Designing a minibinder against an archaeal PadR domain

The surface our binder covers combines a helical face, a neighboring loop with exposed backbone, and a patch rich in glutamate. It belongs to an archaeal protein containing a PadR transcription regulator N-terminal domain.

Target sequence: MGIISISEEKSLMFDVVKKISRNNNYLIKEYDLSKILIGIDKESRGEFVLTPVIEGLEGLTTPQLYTVIQDFTIYSIIRELEEGKKAYTLTNEGNEYIKEKIAEINLHNPKLYNKFSSIADSVISKYFSK

Starting binder, with 67 residues and three helices: NKPMSPEEFKRRFNALMQEAAARATGGEPVEGEEVPEELYSKFPSEDFKEFERRFRELMREYRRSRQ

Predicted structure:
Amino acid sequence: MGIISISEEKSLMFDVVKKISRNNNYLIKEYDLSKILIGIDKESRGEFVLTPVIEGLEGLTTPQLYTVIQDFTIYSIIRELEEGKKAYTLTNEGNEYIKEKIAEINLHNPKLYNKFSSIADSVISKYFSK
Amino acid sequence: NKPMSPEEFKRRFNALMQEAAARATGGEPVEGEEVPEELYSKFPSEDFKEFERRFRELMREYRRSRQ
Repeated sequence: MGIISISEEKSLMFDVVKKISRNNNYLIKEYDLSKILIGIDKESRGEFVLTPVIEGLEGLTTPQLYTVIQDFTIYSIIRELEEGKKAYTLTNEGNEYIKEKIAEINLHNPKLYNKFSSIADSVISKYFSK
Repeated sequence: NKPMSPEEFKRRFNALMQEAAARATGGEPVEGEEVPEELYSKFPSEDFKEFERRFRELMREYRRSRQ
């Protein structure tokens, strides 16, 4: 279970986006995503080095956030609610795409997925509690 | 003019990342290629903030071009 591939890393990022949507009334805010990705990195003690933490314009964030937003936007997987709000919803096509990617990684590397998913669920549940 | 295509948006996004990477390493931007993820940790905060500003402009331009 050593170094994860770039494809696996992106698939895990898609899973985080879907989990946030489920936990926040189908609303995906960039601020929430950045904080959750940082939390997963800390909770995993760097085992899932998804992306480095860096100081951005609105505080700590990750460069991977922007890669996710860019990829999802050009393939119409997410839709921005209002210009400049930095908040999105998943399209129906986006939900199906993410399900396919999760199924692929769970088939190919189930131990990686289960470990990541457990950490992600914990971080996300704690972030949106209570 | 014409709506910005998804391919043009990706090209311009990659160019923004390449400019930040070149500043971080003292090298030159590599046209047409994505920045390797291992370079992300080397971005100076000031250059990354400039990337963020230009990313928002690119997003706005993309969205408005497709209206």

Every structure and every effect on binding described here comes from computation, not experiment. Each round mutates the running best binder, initially the starting design, and mutations carry forward only when they improve on it.

Q: We begin in the binder's third helix, where R60 forms a salt bridge with target E83 and Y62 rests against target T73. What does R60Q/Y62K do?

A: It is predicted to destabilize the complex greatly, and no reliable binding arrangement emerges. Losing the charge pair, the aromatic packing or both could be responsible.

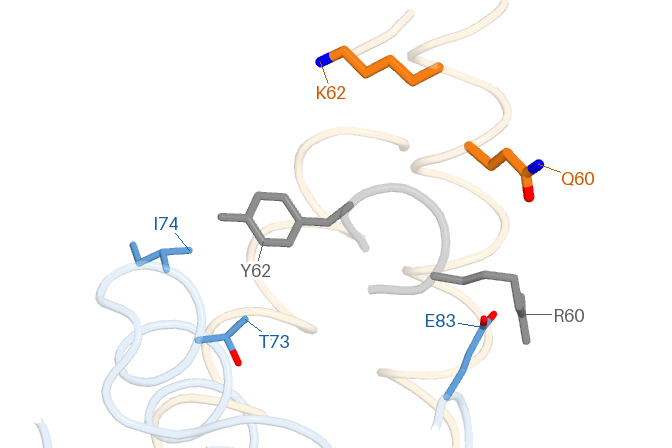
R60Q/Y62K overlaid on the earlier pose near target T73, I74 and E83, with old side chains gray, new ones orange and target residues blue. In every panel, a dashed line is a polar contact in that particular model; the text counts only contacts that most of the models share.

Q: Binder K49 lies along target loop residues E55, G56 and L57, while R64 pairs with target E83. How about K49E/R64Y?

A: Strong destabilization is predicted, with the binder's placement left uncertain. Both mutations remove positive charge beside target glutamates, and K49E may add repulsion.

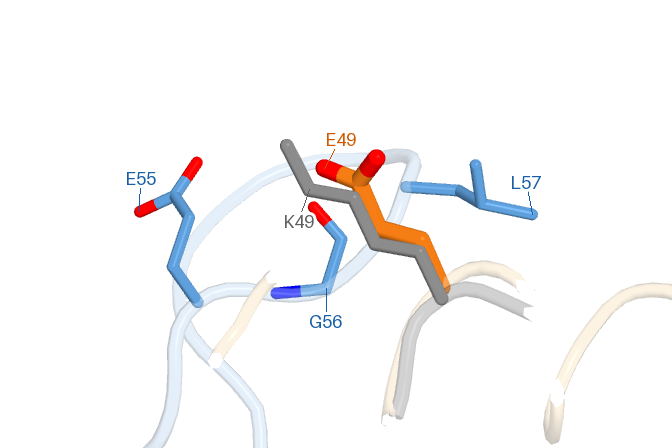
K49E overlaid on the earlier pose beside target E55, G56 and L57.

Q: Binder E52 hydrogen-bonds to target Y66 and the backbone of target L57, Y62 touches target T73, and R63 forms a salt bridge with target E80. What follows from E52V/Y62H/R63V?

A: The complex is predicted to be much less stable, and its geometry is unresolved. Valine's side chain can supply neither hydrogen bonds nor charge, which plausibly contributes.

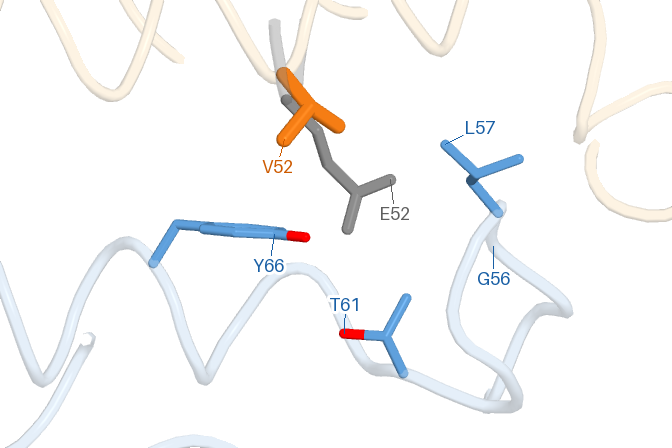
E52V with target G56, L57, T61 and Y66.

Q: Binder A21 has no lasting contact with the target, and E37, in the second helix, sits near the like charge of target E9. What would you expect of A21L/E37Q?

A: This pair is predicted to stabilize the complex and gives us a new running best. Q37 hydrogen-bonds to target E9, although binder F48 loses contact with target G56. Replacing repulsion with a hydrogen bond is the likely benefit. L21 still has no steady target partner, but could act indirectly.

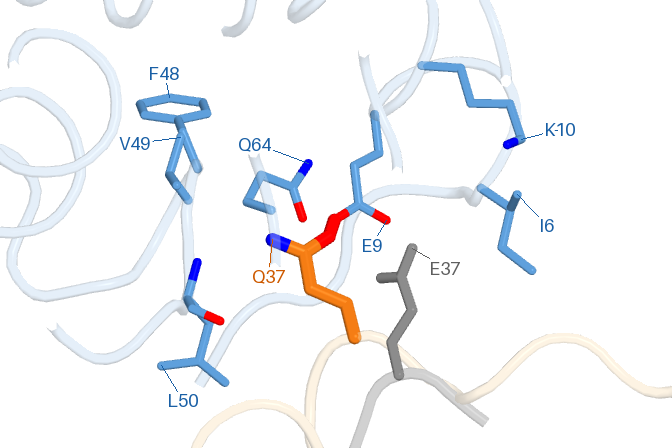
E37Q among target residues including E9, V49 and Q64.

Q: Binder Y40 nestles against target T51, P52, P63 and Q64 and hydrogen-bonds to target T67. F55 covers target Y66 and I69, and R56 pairs with target E30. What happens with Y40E/F55V/R56H?

A: These mutations are predicted to destabilize the complex severely, leaving no dependable pose. Giving up those rings and arginine's charge probably weakens several parts of the interface together.

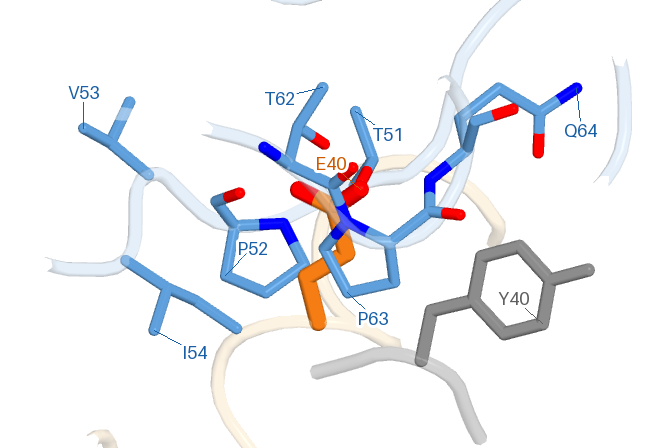
Y40E overlaid on the earlier pose near target T51, P52, P63 and Q64.

Q: Binder R56 pairs with target E30 but also lies against the positive target K86, while R63 bridges to target E80 and E83. How does R56F/R63K fare?

A: The prediction is a large loss of stability. F56 contacts target E30, Y66 and K86, and K63 keeps only the bridge to target E80. The new packing and relief from repulsion apparently cannot repay the lost salt bridges.

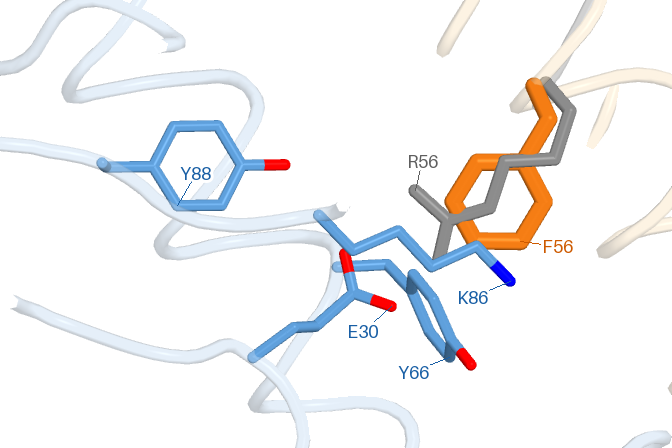
R56F with target E30, Y66, K86 and Y88.

Q: Binder Y40 spans target P52 and P63 and bonds to target T67, while S45 hydrogen-bonds to the backbone of target E55. What about Y40W/S45A?

A: It is predicted to destabilize the complex. W40 packs against only target P63 and Q64, A45 merely grazes the target loop, and neither keeps its predecessor's hydrogen bond. Poorer ring fit and the missing hydroxyls may both matter.

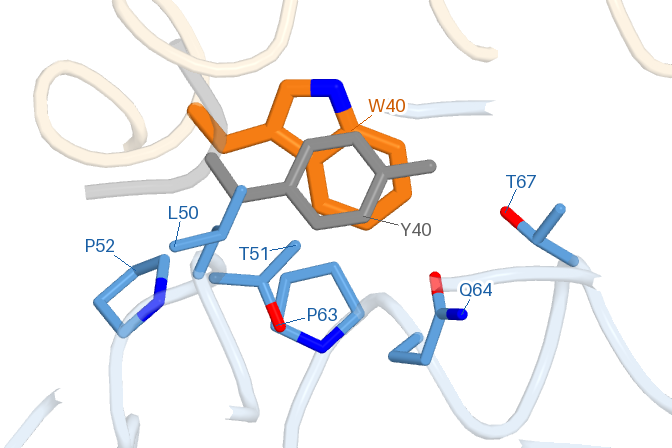
Y40W near target P52, P63, Q64 and T67.

Q: Binder F9, in the first helix, touches target Q70 and I74, and Y62 touches target T73. What if F9Y/Y62F adds a hydroxyl to one ring and takes it from the other?

A: Predicted stability falls. Both rings keep their partners, so their contacts do not explain the result. Binder K10 now approaches target K10, a possible source of repulsion.

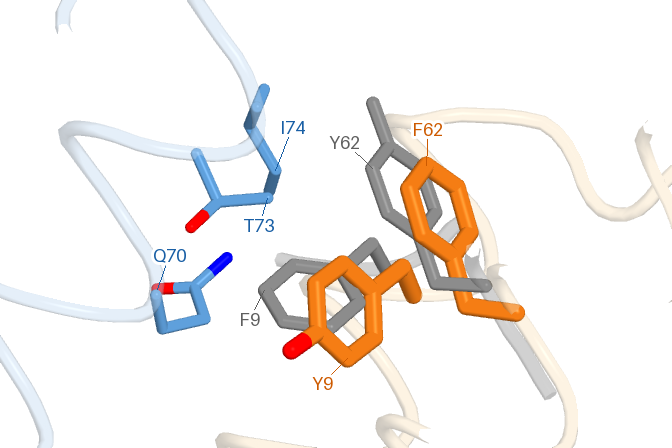
F9Y/Y62F with target Q70, T73 and I74.

Q: Binder loop residue F43 meets target P63, F48 sits among target I54, T61, P63 and Y66, and M59 touches target I69. Where does F43L/F48I/M59D take us?

A: It is predicted to destabilize the complex sharply, and the binder cannot be placed with confidence. Smaller side chains may leave gaps around target P63, while aspartate brings charge to a nonpolar contact.

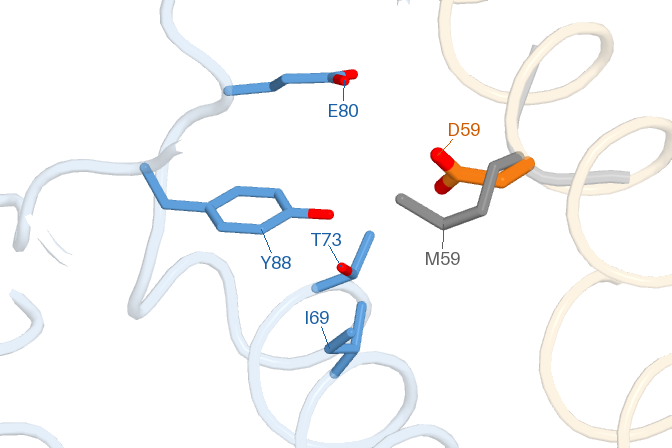
M59D overlaid on the earlier pose near target I69, T73, E80 and Y88.

Q: Binder F9 and F13 together cover target Y66, T67, Q70 and I74, and R56 pairs with target E30. What is the effect of F9H/F13M/R56D?

A: A far less stable complex is predicted, without a trustworthy pose. D56 would probably repel target E30, and the other replacements may cover the target helix less well.

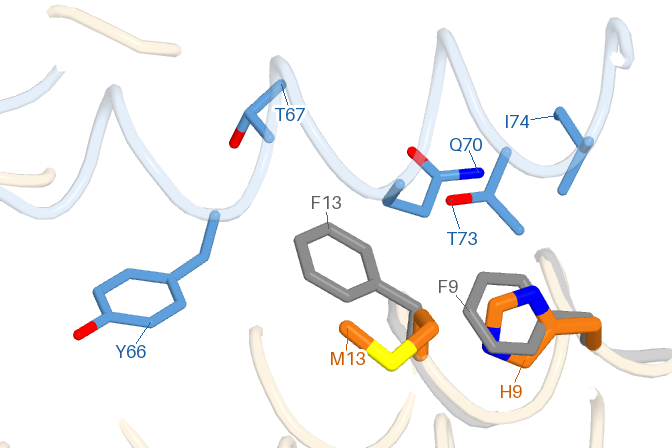
F9H/F13M overlaid on the earlier pose along target Y66, T67, Q70 and I74.

Q: Binder F48 lies between the target's loop and helix, K49 runs along target E55 to L57, and M59 meets target I69. How does the complex respond to F48Y/K49Q/M59L?

A: It is predicted to be greatly destabilized. Y48 keeps the same neighbors, Q49 bonds to the backbone of target G56, and L59 shifts to target T73. Binder Y40 and S45 lose their hydrogen bonds, however, suggesting that modest substitutions can disturb the fit elsewhere.

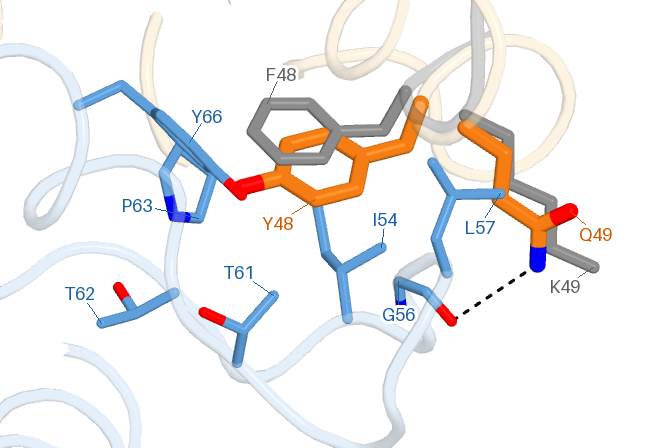
F48Y/K49Q with target I54, G56, L57, P63 and Y66.

Q: Binder F13 leans on target Y66, T67 and Q70, Y40 bonds to target T67, and R56 pairs with target E30. What do you make of F13H/Y40F/R56Q?

A: Predicted stability drops steeply, and no convincing arrangement is found. F40 lacks the hydroxyl, Q56 lacks the charge and H13 is more polar, so any of them might contribute.

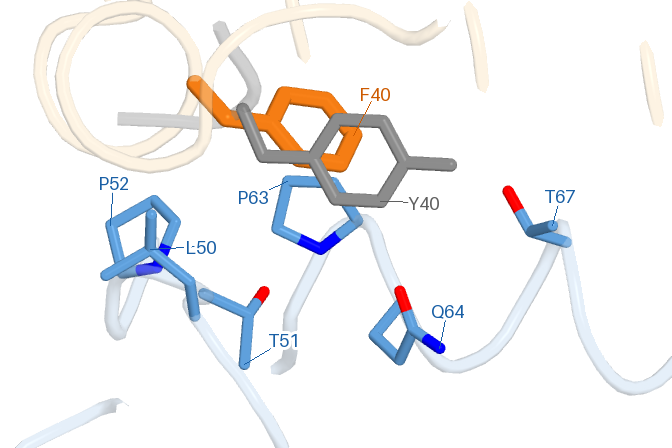
Y40F overlaid on the earlier pose near target P52, P63 and T67.

Q: Binder S45 bonds to the backbone of target E55, M59 touches target I69, and R63 bridges to target E80 and E83. What comes of S45Y/M59I/R63N?

A: The combination is predicted to destabilize the complex heavily. Y45 touches target E55 without the hydrogen bond, I59 hardly reaches target I69, and N63 forms no salt bridge. The third helix seems to loosen its hold at both ends.

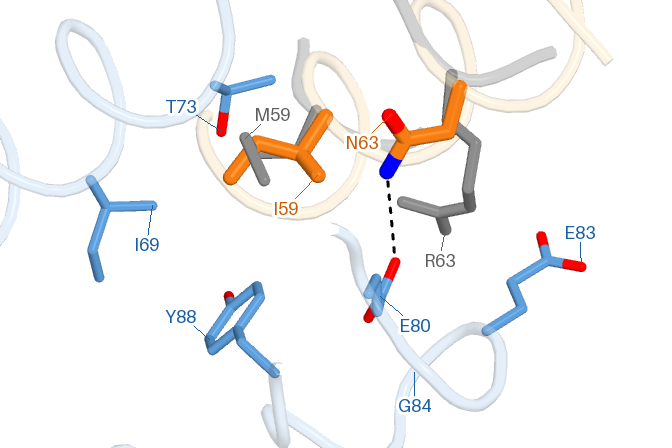
M59I/R63N with target I69, T73, E80 and E83.

Q: Binder K10 rests on target I74, S45 bonds to the target loop, and F55 covers target Y66 and I69. And if we try K10L/S45G/F55Y?

A: Marked destabilization is predicted, with no clear binding geometry. Glycine removes a hydroxyl and may fray the helix, while Y55 could push a polar group into nonpolar packing.

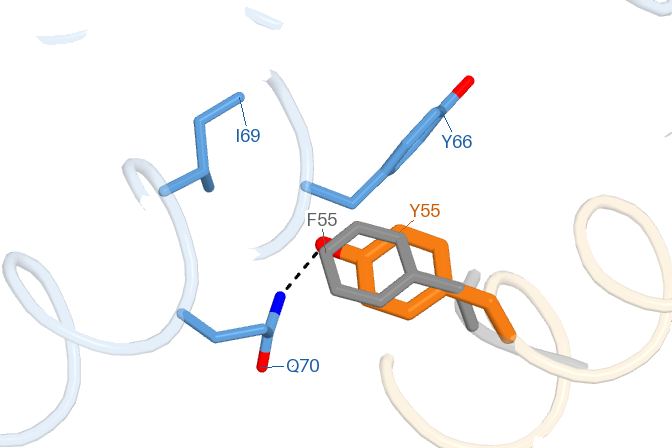
F55Y with target Y66, I69 and Q70.

Q: Binder F9 contacts target Q70 and I74, Q37 bonds to target E9, and E38 just brushes target L50. What does F9M/Q37T/E38S bring?

A: It is predicted to stabilize the complex, and all three mutations enter the running best. M9 keeps contact with target I74, T37 bonds to target E9, and S38 grazes target V49. Binder Y62 gains target I74, while M59 leaves target I69. The contacts offer no clear cause, though shedding negative charge might help.

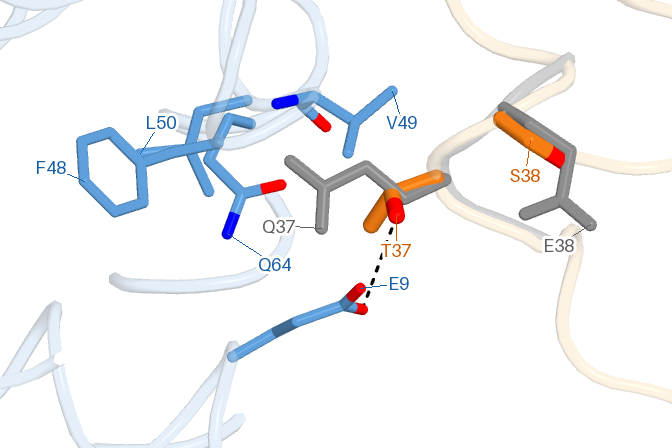
Q37T/E38S near target E9, V49 and L50.

Q: Binder T37 now bonds to target E9, and S41 lightly touches target P52. How does T37Q/S41A compare?

A: The pair is predicted to destabilize the complex. Q37 lies against target L50 without bonding to target E9, and A41 still only skims target P52. The missing hydrogen bond is a plausible cause, but glutamine made it earlier, so its surroundings probably matter.

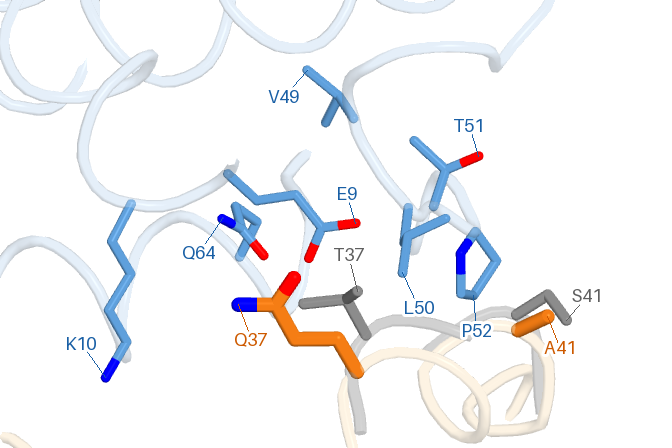
T37Q/S41A near target E9, L50 and P52.

Q: Binder M9 touches target I74, T37 bonds to target E9, and loop residue P44 has no steady partner. What about M9F/T37Q/P44M?

A: A more stable complex is predicted, making this the running best. F9 regains target Q70, and Q37 hydrogen-bonds to target E9 and the backbone of target V49 while touching target T51. M44 scarcely reaches target I54, and binder M59 returns to target I69. The richer bonding of Q37 may help, as may a loop freed of proline, but the effects cannot be separated.

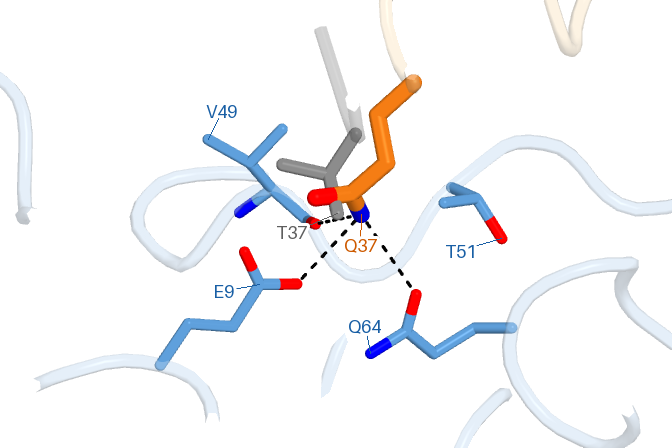
T37Q with target E9, V49, T51 and Q64.

Q: Binder S45 bonds to the backbone of target E55, R53 lies on target L57, and R56 pairs with target E30. What results from S45N/R53L/R56Y?

A: This set is predicted to destabilize the complex substantially. N45 and L53 preserve those contacts, but Y56 offers target E30 a hydrogen bond in place of a salt bridge, and binder Y40 loses its bond to target T67. Either change could be costly.

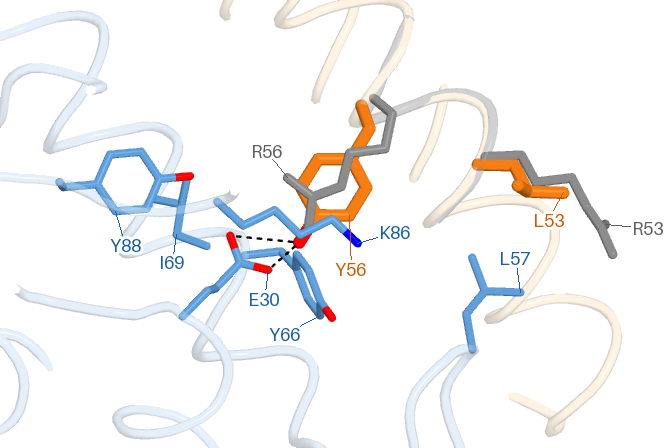
R53L/R56Y near target E30, L57, Y66 and K86.

Q: Binder F55 covers target Y66 and I69, while R63 bridges to target E80 and lies along target E82 and E83. What does F55I/R63N do?

A: It is predicted to destabilize the complex greatly, leaving the pose uncertain. Isoleucine probably cannot replace the broad ring, and asparagine lacks arginine's reach and charge.

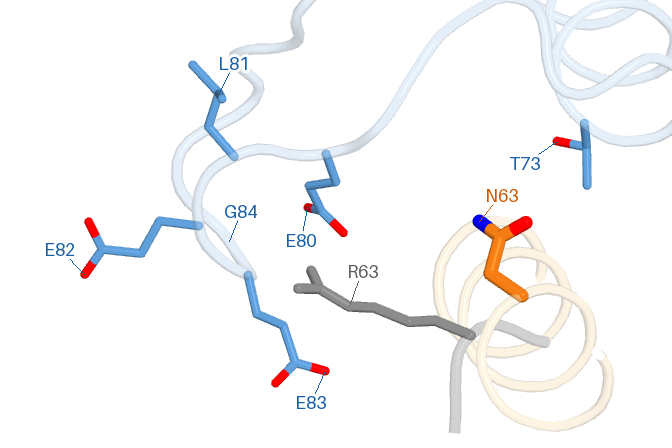
R63N near target E80, E82 and E83.

The best design overall comes from the M9F/T37Q/P44M round. Its net changes from the start are A21L/E37Q/E38S/P44M, and it is predicted to form a far more stable complex, with a confidently modelled interface.

Final sequence: NKPMSPEEFKRRFNALMQEALARATGGEPVEGEEVPQSLYSKFMSEDFKEFERRFRELMREYRRSRQ

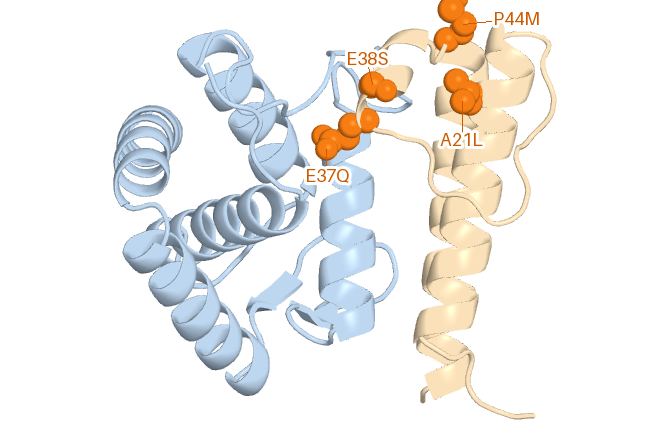
The whole final complex, with the target pale blue, the binder pale orange and side chains that differ from the start as orange spheres.

So what does this target want? Since mutations always come in groups here, preferences at single positions are inferences. The predictions favor aromatic cover for the target helix from P63 to I74, supplied by binder F9, F13, Y40, F43, F48, F51, F55 and Y62, with M59 alongside. Methionine also appears workable at binder position 9. Around that core they favor well-placed hydrogen bonds: binder Y40 to target T67, S45 to the backbone of target E55, and E52 to target Y66 and the backbone of target L57.

The predictions also favor a neutral polar residue, glutamine or threonine, at binder position 37 facing target E9, and arginines at binder positions 56, 60, 63 and 64 facing target E30, E80 and E83. They disfavor combinations that remove those positive charges, shrink the core rings or make them more polar, or sacrifice the hydrogen bonds. The predicted gains all leave the third helix's sequence intact and include a change at binder position 37, at the edge of the interface.